# Changing a minibinder against an IS200-like transposase domain

The target is a transposase IS200-like domain-containing protein from Bacteroidales.

Target sequence: MQTFSHPKFNHEIYGMSNTYTKIFLHIIFAVKGRESLLPPTIRNRVHAYIAETLRRLGHHPIKVGGVQNHVHILVDYSPSQSIPEMVRDTKASTTKFINSQRFIPFLFAWQRGYACFSHSPSQIPDVKSYVEHQNEHHNNMSLRDEIVKLYTRYGIEYNEEYIFEDHTN

Starting minibinder: DEIILDQPSDDDDKPFYVFIYDPDGKVEMKEMTRKELLALLPSVDPDTKVYVFEDGDLYEYKPQ

In silico complex, binder last:
């Protein structure tokens, strides 16, 4: 009696069954402009939807937070899709959710682009806390200031024109 | 003898977002309290999967 009844040649299935990864990513993206600001009354609902979207895409969201003009995502990333595809699919699904629910009086859109940083497991408690306390961090710090600090810390060369393809202020 | 004080459970009254998957994979997103979720669970299919978004964390709800 042969035991070839189980599928073993699907690349995605085979990779998931014998491939082990731990890839923590901190991802940041911003609303397109002032008409796409997220008021406090819907913000937590949008963050919940982002987290569930990431889970349905096969990733493990650890923390989602943010303020009116941008979101922070800490995720245990699954290499089942590329990082640009994950961000694109998350933005697209979330945009459709926000607009279909008419949470704001204008058409919502995300700004093009995102920031993405990797972290070791030992850094995760601090990154979780940073994502969790976004309101406190932005009492005196703009999104631009935050991104410039992060790019400087990670040694990222950037064009000032592209780092601020946001129109939120 | 008696319960000395009525201790409100802040966690039980604080709403969170819940994603409820029936066995066919259809999902509903609802805002509810922990008390409401616990009251709902006995009436749903045992194969229902529930995910909770609370304080920025998404996790599968596993009743003990």
């Amino acid at each position: 009696m042969q035991t070839f009844s189980h599928p073993k040649f699907n690349h995605e299935i085979y990779g998931m069954s014998n491939t082990y990864t731990k890839i923590f990513l901190h991802i940041i993206f911003a609303v397109k402009g002032r008409e796409s600001l997220l008021p406090p009354t819907i913000r937590n609902r949008v963050h919940a939807y982002i987290a569930e979207t990431l889970r349905r895409l096969g990733h493990h969201p650890i923390k989602v937070g943010g303020v009116q003009n941008h979101v922070h995502i800490l995720v245990d990333y699954s290499p089942s899709q590329s990082i640009p595809e994950m961000v694109r699919d998350t933005k697209a699904s979330t945009t459709k959710f926000i607009n279909s629910q008419r949470f704001i009086p204008f058409l919502f859109a995300w700004q093009r682009g995102y920031a993405c940083f990797s972290h070791s497991p030992s850094q995760i408690p601090d990154v979780k806390s940073y994502v969790e306390h976004q309101n406190e961090h932005h009492n005196n710090m703009s999104l631009r200031d935050e991104i410039v600090k992060l790019y400087t810390r990670y040694g990222i060369e950037y064009n000032e024109e592209y780092i601020f393809e946001d129109h939120t202020n | 003898d008696e319960i000395i004080l009525d201790q409100p459970s802040d966690d039980d009254d604080k709403p969170f977002y819940v994603f409820i998957y029936d066995p066919d994979g259809k999902v509903e997103m609802k805002e509810m309290t922990r008390k409401e979720l616990l009251a709902l669970l006995p009436s749903v299919d045992p194969d229902t999967k529930v995910y909770v978004f609370e304080d920025g964390d998404l996790y599968e709800y596993k009743p003990q």

Every structure and binding effect described here is computed, not measured.

## 1. D6→V/L58→N

The binder's D6 lies in a loop with no lasting target contact, while L58, on strand 4, rests against the target's A51, R55 and P61. Under this variant, the interaction is predicted to be strongly disfavoured, and the start remains the working design. No reliable bound arrangement emerges. A polar amide probably suits that largely nonpolar patch poorly, although the loop change could contribute.

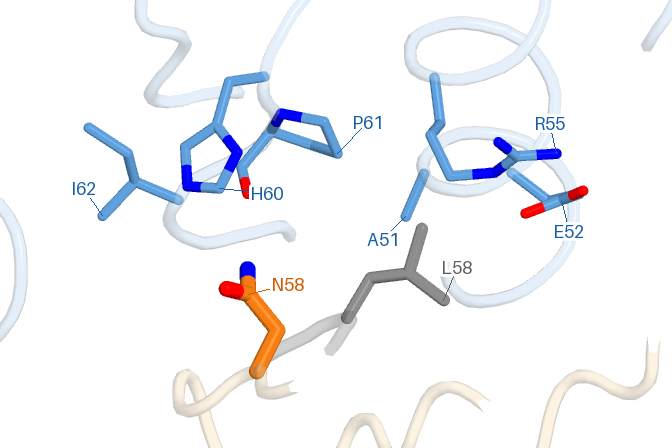
L58→N, overlaid on the starting pose, with the old side chain gray, the new one orange and target residues, including A51, R55 and P61, blue. These views use one predicted model apiece and draw its polar contacts as dashes; the discussion ignores those that don't recur across predictions.

## 2. V27→S/F53→L

V27, on strand 2, grazes target R56. F53, on strand 3, sets its ring against target H47, A48, A51 and V64. Predicted binding after these changes is greatly reduced, and neither is kept. The binder cannot be placed with confidence. Leucine is still hydrophobic, but may lack the breadth to span the target's helix and neighbouring strand.

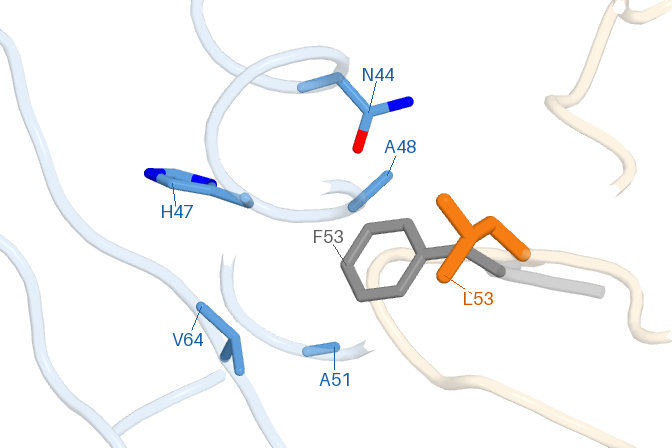
F53→L, overlaid on the starting pose beside target H47, A48, A51 and V64.

## 3. M29→F/L58→R

M29, on strand 2, leans on target R45 and F97, and L58 covers target A51, R55 and P61. Our model suggests that this pair severely hinders recognition, so it is dropped. There is no dependable complex to inspect. Arginine would bring positive charge near target R55, and a rigid ring may not fit where methionine bends.

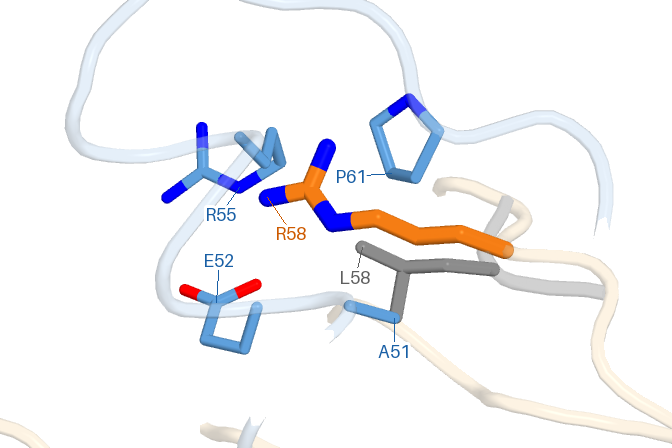
L58→R, set on the starting pose near target A51, R55 and P61.

## 4. F19→L/M29→Q

F19, on strand 1, lies over A48 and E52 of the target helix, while M29 meets target R45 and F97. The predicted effect is much weaker binding, and the working design stands. The binder finds no convincing position. Both changes give up nonpolar surface, which plausibly loosens the sheet's fit against the target.

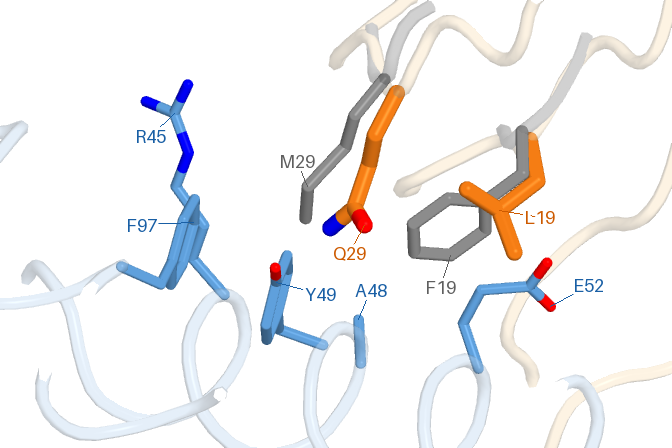
F19→L and M29→Q, overlaid on the starting pose with target R45, A48, E52 and F97.

## 5. V27→R/L58→P

V27 only brushes target R56, whereas L58 sits against target A51, R55 and P61. Under this variant, the interaction is expected to be essentially unaffected, and we stay with the working design.

P58 keeps target A51 and P61 and trades R55 for I62, while the binder's Y21 now packs against target R55. R27 lies along target R56, placing like charges close together. Proline is usually awkward in a strand, but its compact nonpolar ring seems to serve this patch adequately. Gains and losses may also be cancelling.

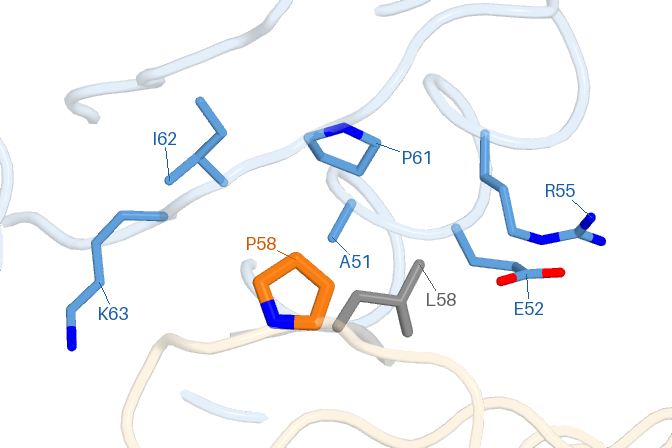
L58→P among target A51, R55, P61 and I62.

## 6. Y51→R/L58→W

Y51, on strand 3, both hydrogen-bonds to target R55 and packs against it. L58 touches the same arginine, plus target A51 and P61. Computed binding falls sharply, and the pair is discarded. With no trustworthy pose, we can only infer that R51 repels target R55, or that tryptophan is too large for leucine's place.

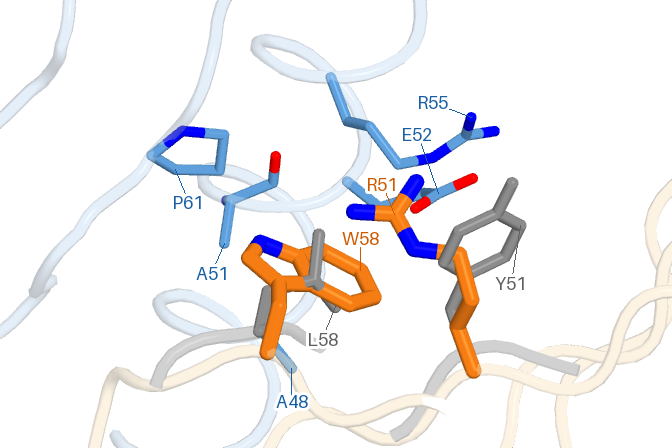
Y51→R and L58→W, set on the starting pose by target A51, R55 and P61.

## 7. M29→L/D55→H/D57→E

M29 contacts target R45 and F97. Loop residue D55 makes a backbone hydrogen bond to target K63, and D57, on strand 4, forms a salt bridge with that lysine. Our model suggests that these changes hinder recognition, and they are not kept.

H55 preserves the backbone bond. E57 packs against target K63 and pairs with both it and target K128, and the binder's E31 gains a salt bridge to target R45. However, L29 retains only target F97, and the binder's L58 loses target P61. The added ion pairs, which must compete with water, may not repay the lost packing.

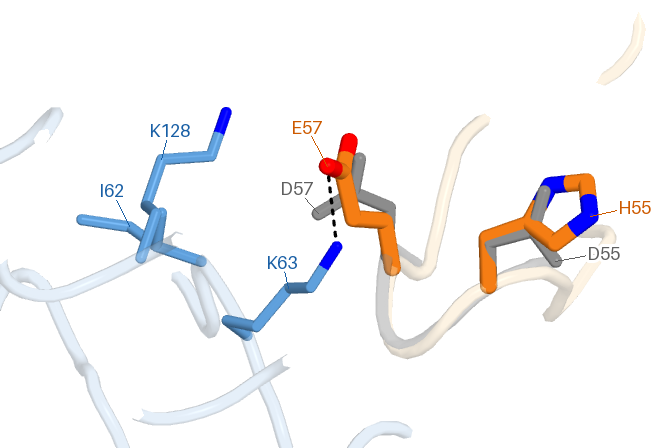
D55→H and D57→E with target I62, K63 and K128.

## 8. R34→K/E54→F/L58→K

R34, in the binder's helix, and E54, on strand 3, have no persistent target partners, while L58 has target A51, R55 and P61. The expected effect is far weaker binding, so the working design is unchanged. The complex is too uncertain to read. Lysine on a nonpolar patch beside target R55 is a reasonable suspect, though not isolated here.

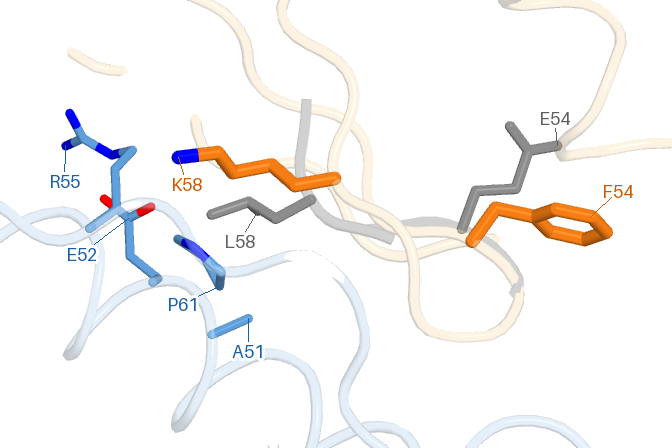
E54→F and L58→K, overlaid on the starting pose with target A51, R55 and P61.

## 9. F19→H/F53→W/D57→P

F19 covers target A48 and E52, F53 meets target H47, A48, A51 and V64, and D57 pairs with target K63. Under this variant, the modelled interaction is heavily disfavoured, and nothing carries forward. No clear binding mode remains. Histidine is more polar than phenylalanine, tryptophan is bulkier, and proline may distort strand 4; any could be responsible.

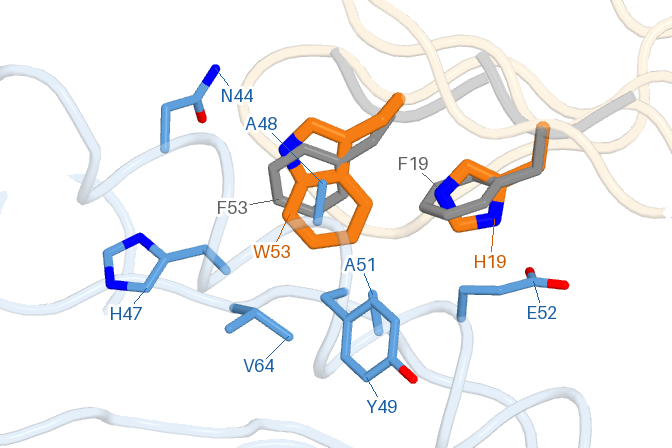
F19→H and F53→W, set on the starting pose against target H47, A48, A51, E52 and V64.

## 10. F53→H/L58→R

F53 and L58 share target A51, with the ring also reaching target H47, A48 and V64, and the leucine target R55 and P61. Predicted binding after these changes is much reduced, and both are dropped. The binder's placement is unreliable. Making both neighbours polar probably dismantles the hydrophobic cluster around that alanine.

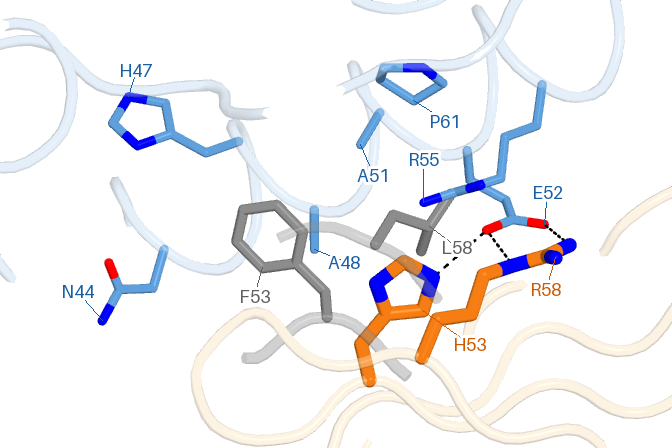
F53→H and L58→R with target H47, A48, A51, R55 and P61.

## 11. F19→Y/Y51→H

F19 rests on target A48 and E52, and Y51 holds target R55 through packing and a hydrogen bond. Our model suggests that the pair greatly hinders recognition, so it is set aside. No credible pose shows why. Tyrosine's added hydroxyl may crowd the target helix, while the shorter histidine may fall short of the arginine.

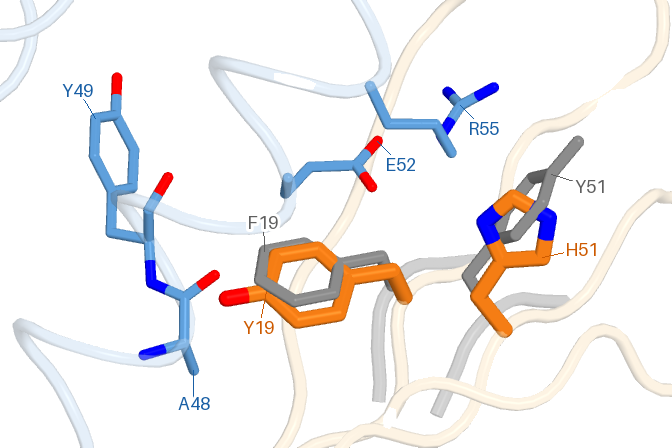
F19→Y and Y51→H, overlaid on the starting pose near target A48, Y49, E52 and R55.

## 12. D55→P/G56→D/D57→K

This turn meets a target strand: D55 makes a backbone hydrogen bond to target K63, G56 bonds backbone to backbone with target V64, and D57 pairs with target K63's charge. The predicted effect is much weaker binding, and the original turn stays. The variant has no well-defined docking. Adding proline and removing glycine could reshape the backbone, and K57 would face a like charge.

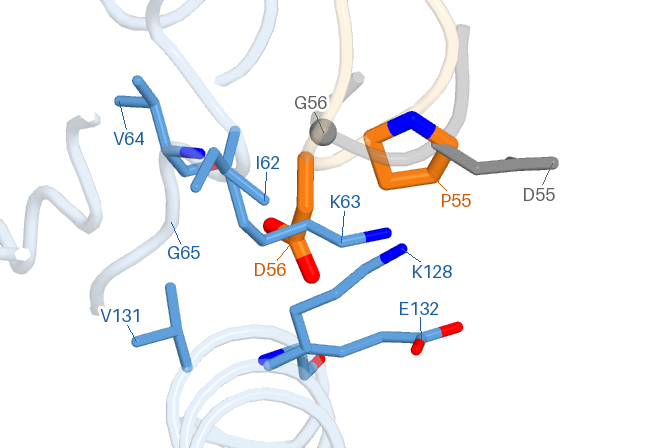
D55→P and G56→D, set on the starting pose beside target K63, V64 and K128.

## 13. F19→Y/Y21→F/G56→L

F19 touches target A48 and E52. Y21, also on strand 1, packs against target E52 and hydrogen-bonds to it and target R55, while G56 bonds to the backbone of target V64. Under this variant, the interaction is predicted to be strongly disfavoured, and the changes are discarded. New contacts cannot be assigned reliably. Phenylalanine lacks Y21's hydrogen-bonding hydroxyl, but crowding at 19 or 56 could matter as much.

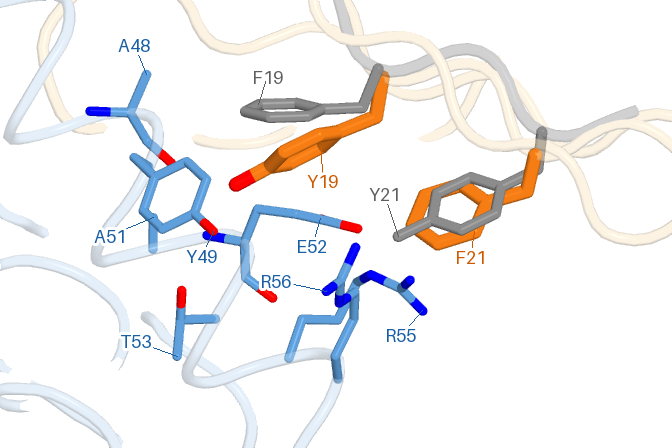
F19→Y and Y21→F, overlaid on the starting pose along target A48, E52 and R55.

## 14. D6→R/D57→V

Loop residue D6 has no regular target partner, and D57 makes the salt bridge to target K63. Predicted binding after these changes is improved, and this variant becomes the working design.

V57 now packs against target K63, while R6 makes no lasting contact. The salt bridge therefore looks dispensable. Valine favours strands and can lie along the hydrocarbon part of a lysine, which may explain the gain. The pair also makes the binder less negative, however, and neither change can take the credit alone.

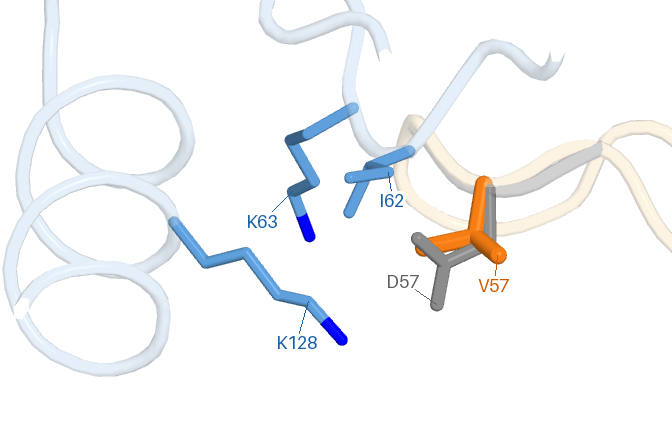
D57→V beside target I62, K63 and K128.

## 15. V44→L/Y59→R

Neither V44, in a binder loop, nor Y59, on strand 4, consistently touches the target. Our model suggests that the pair hinders recognition relative to the new working design, so it is dropped. The replacements make no steady contact either, leaving the loss unexplained by the interface.

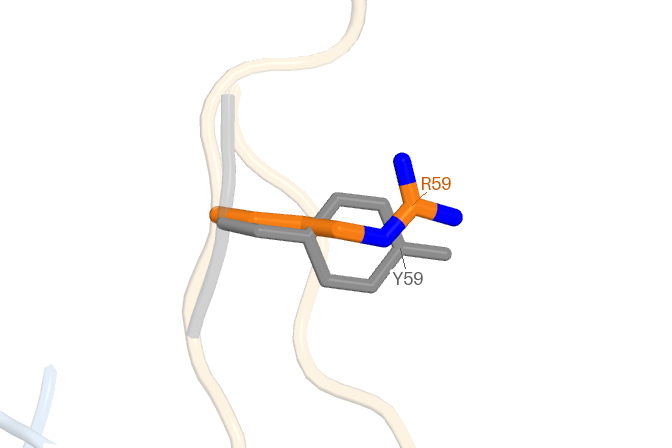
Y59→R, with no target residue near enough to draw.

## 16. F19→Y/D55→Y/V57→W

F19 lies on target A48 and E52, while D55 and V57 engage target K63 through a backbone hydrogen bond and packing, respectively. The expected effect is far weaker binding, and the working design holds. No secure pose is found. F19→Y recurs here in a large loss, which casts suspicion on its hydroxyl, but bulky aromatics around the turn could also be at fault.

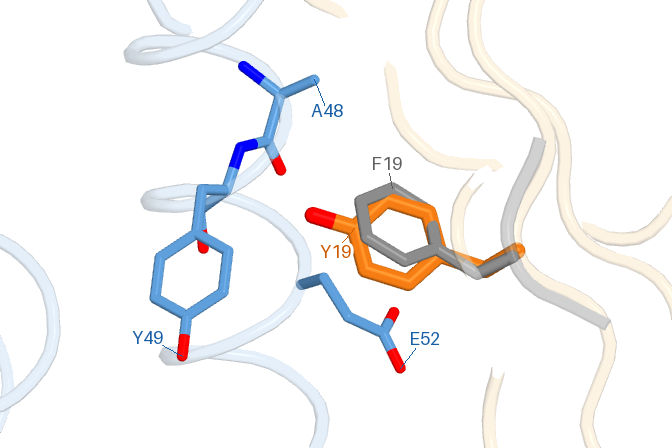
F19→Y, overlaid on the working design's pose by target A48, Y49 and E52.

## 17. K30→R/L38→E

K30, on strand 2, and L38, in the binder's helix, have no stable target contacts. Under this variant, the computed interaction is disfavoured, and neither change is kept. R30 and E38 also lack such contacts, so the interface offers no explanation. Glutamate in place of leucine might unsettle the binder's own packing.

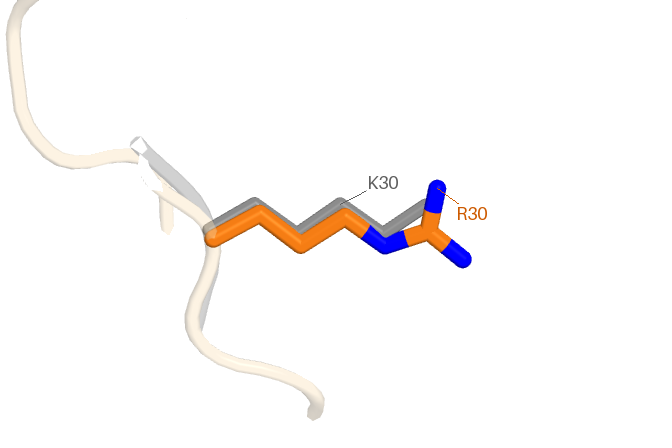
K30→R, with no target residue within drawing distance.

## 18. R34→K/A39→E/S43→T

R34, A39 and S43 all belong to the binder's helix, and none steadily engages the target. The predicted effect is stronger binding, and these changes join the working design. K34, E39 and T43 make no lasting target contacts either. An indirect effect on the fold or surface charge is possible, but their contacts do not explain the gain.

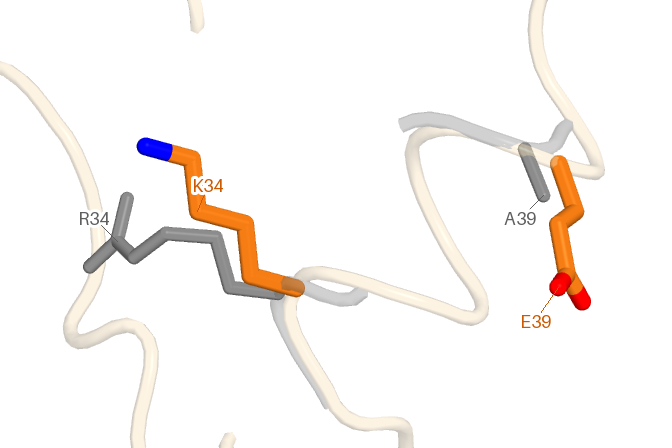
R34→K and A39→E, with no target residue close enough to show.

## The resulting design and what the target wants

The best design overall is variant 18, carrying D6→R/R34→K/A39→E/S43→T/D57→V. Its predicted binding is far better than the start's, and its interface is modelled with confidence.

Final sequence: DEIILRQPSDDDDKPFYVFIYDPDGKVEMKEMTKKELLELLPTVDPDTKVYVFEDGVLYEYKPQ

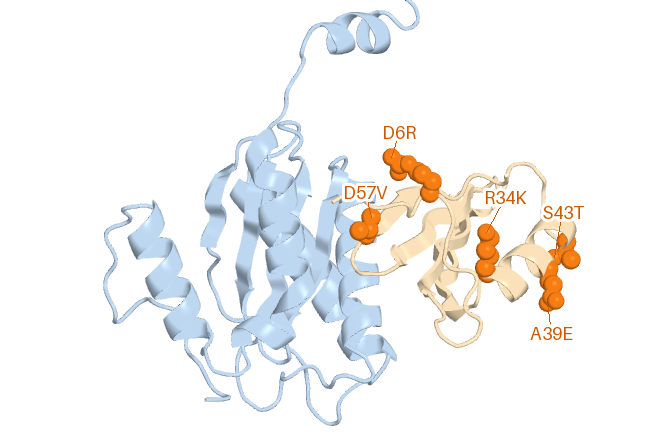
The whole final complex, with the target pale blue, the binder pale orange and side chains that differ from the start as orange spheres.

The predictions favour a sheet that lays aromatic and nonpolar side chains across the target helix bearing A48 and A51, whose small side chains leave room for a close approach. The binder's Y17 covers target N44, R45 and A48; F19 covers target A48, E52 and now Y49; and F53 spans target H47, A48, A51 and V64. Phenylalanine appears preferred at 19 and 53, flexible methionine at 29 against target R45 and F97, and a compact nonpolar residue at 58, where leucine serves and proline seems tolerated.

The favoured polar contacts come from the binder's Y21, bonding to target E52 and R55, and Y51, bonding to target R55. D55 and G56 add backbone bonds to target K63 and V64, with glycine probably suiting the turn's shape. Position 57 need not be acidic: valine is accepted, though it no longer makes a steady contact in the final complex.

Because the changes came in groups, each preference is an inference. The predictions argue against polar, positive or bulky residues at 58, replacing the rings at 19, 21, 51 or 53, and giving up G56. They favour keeping that core intact and exploring around it, where changes can move predicted binding in either direction.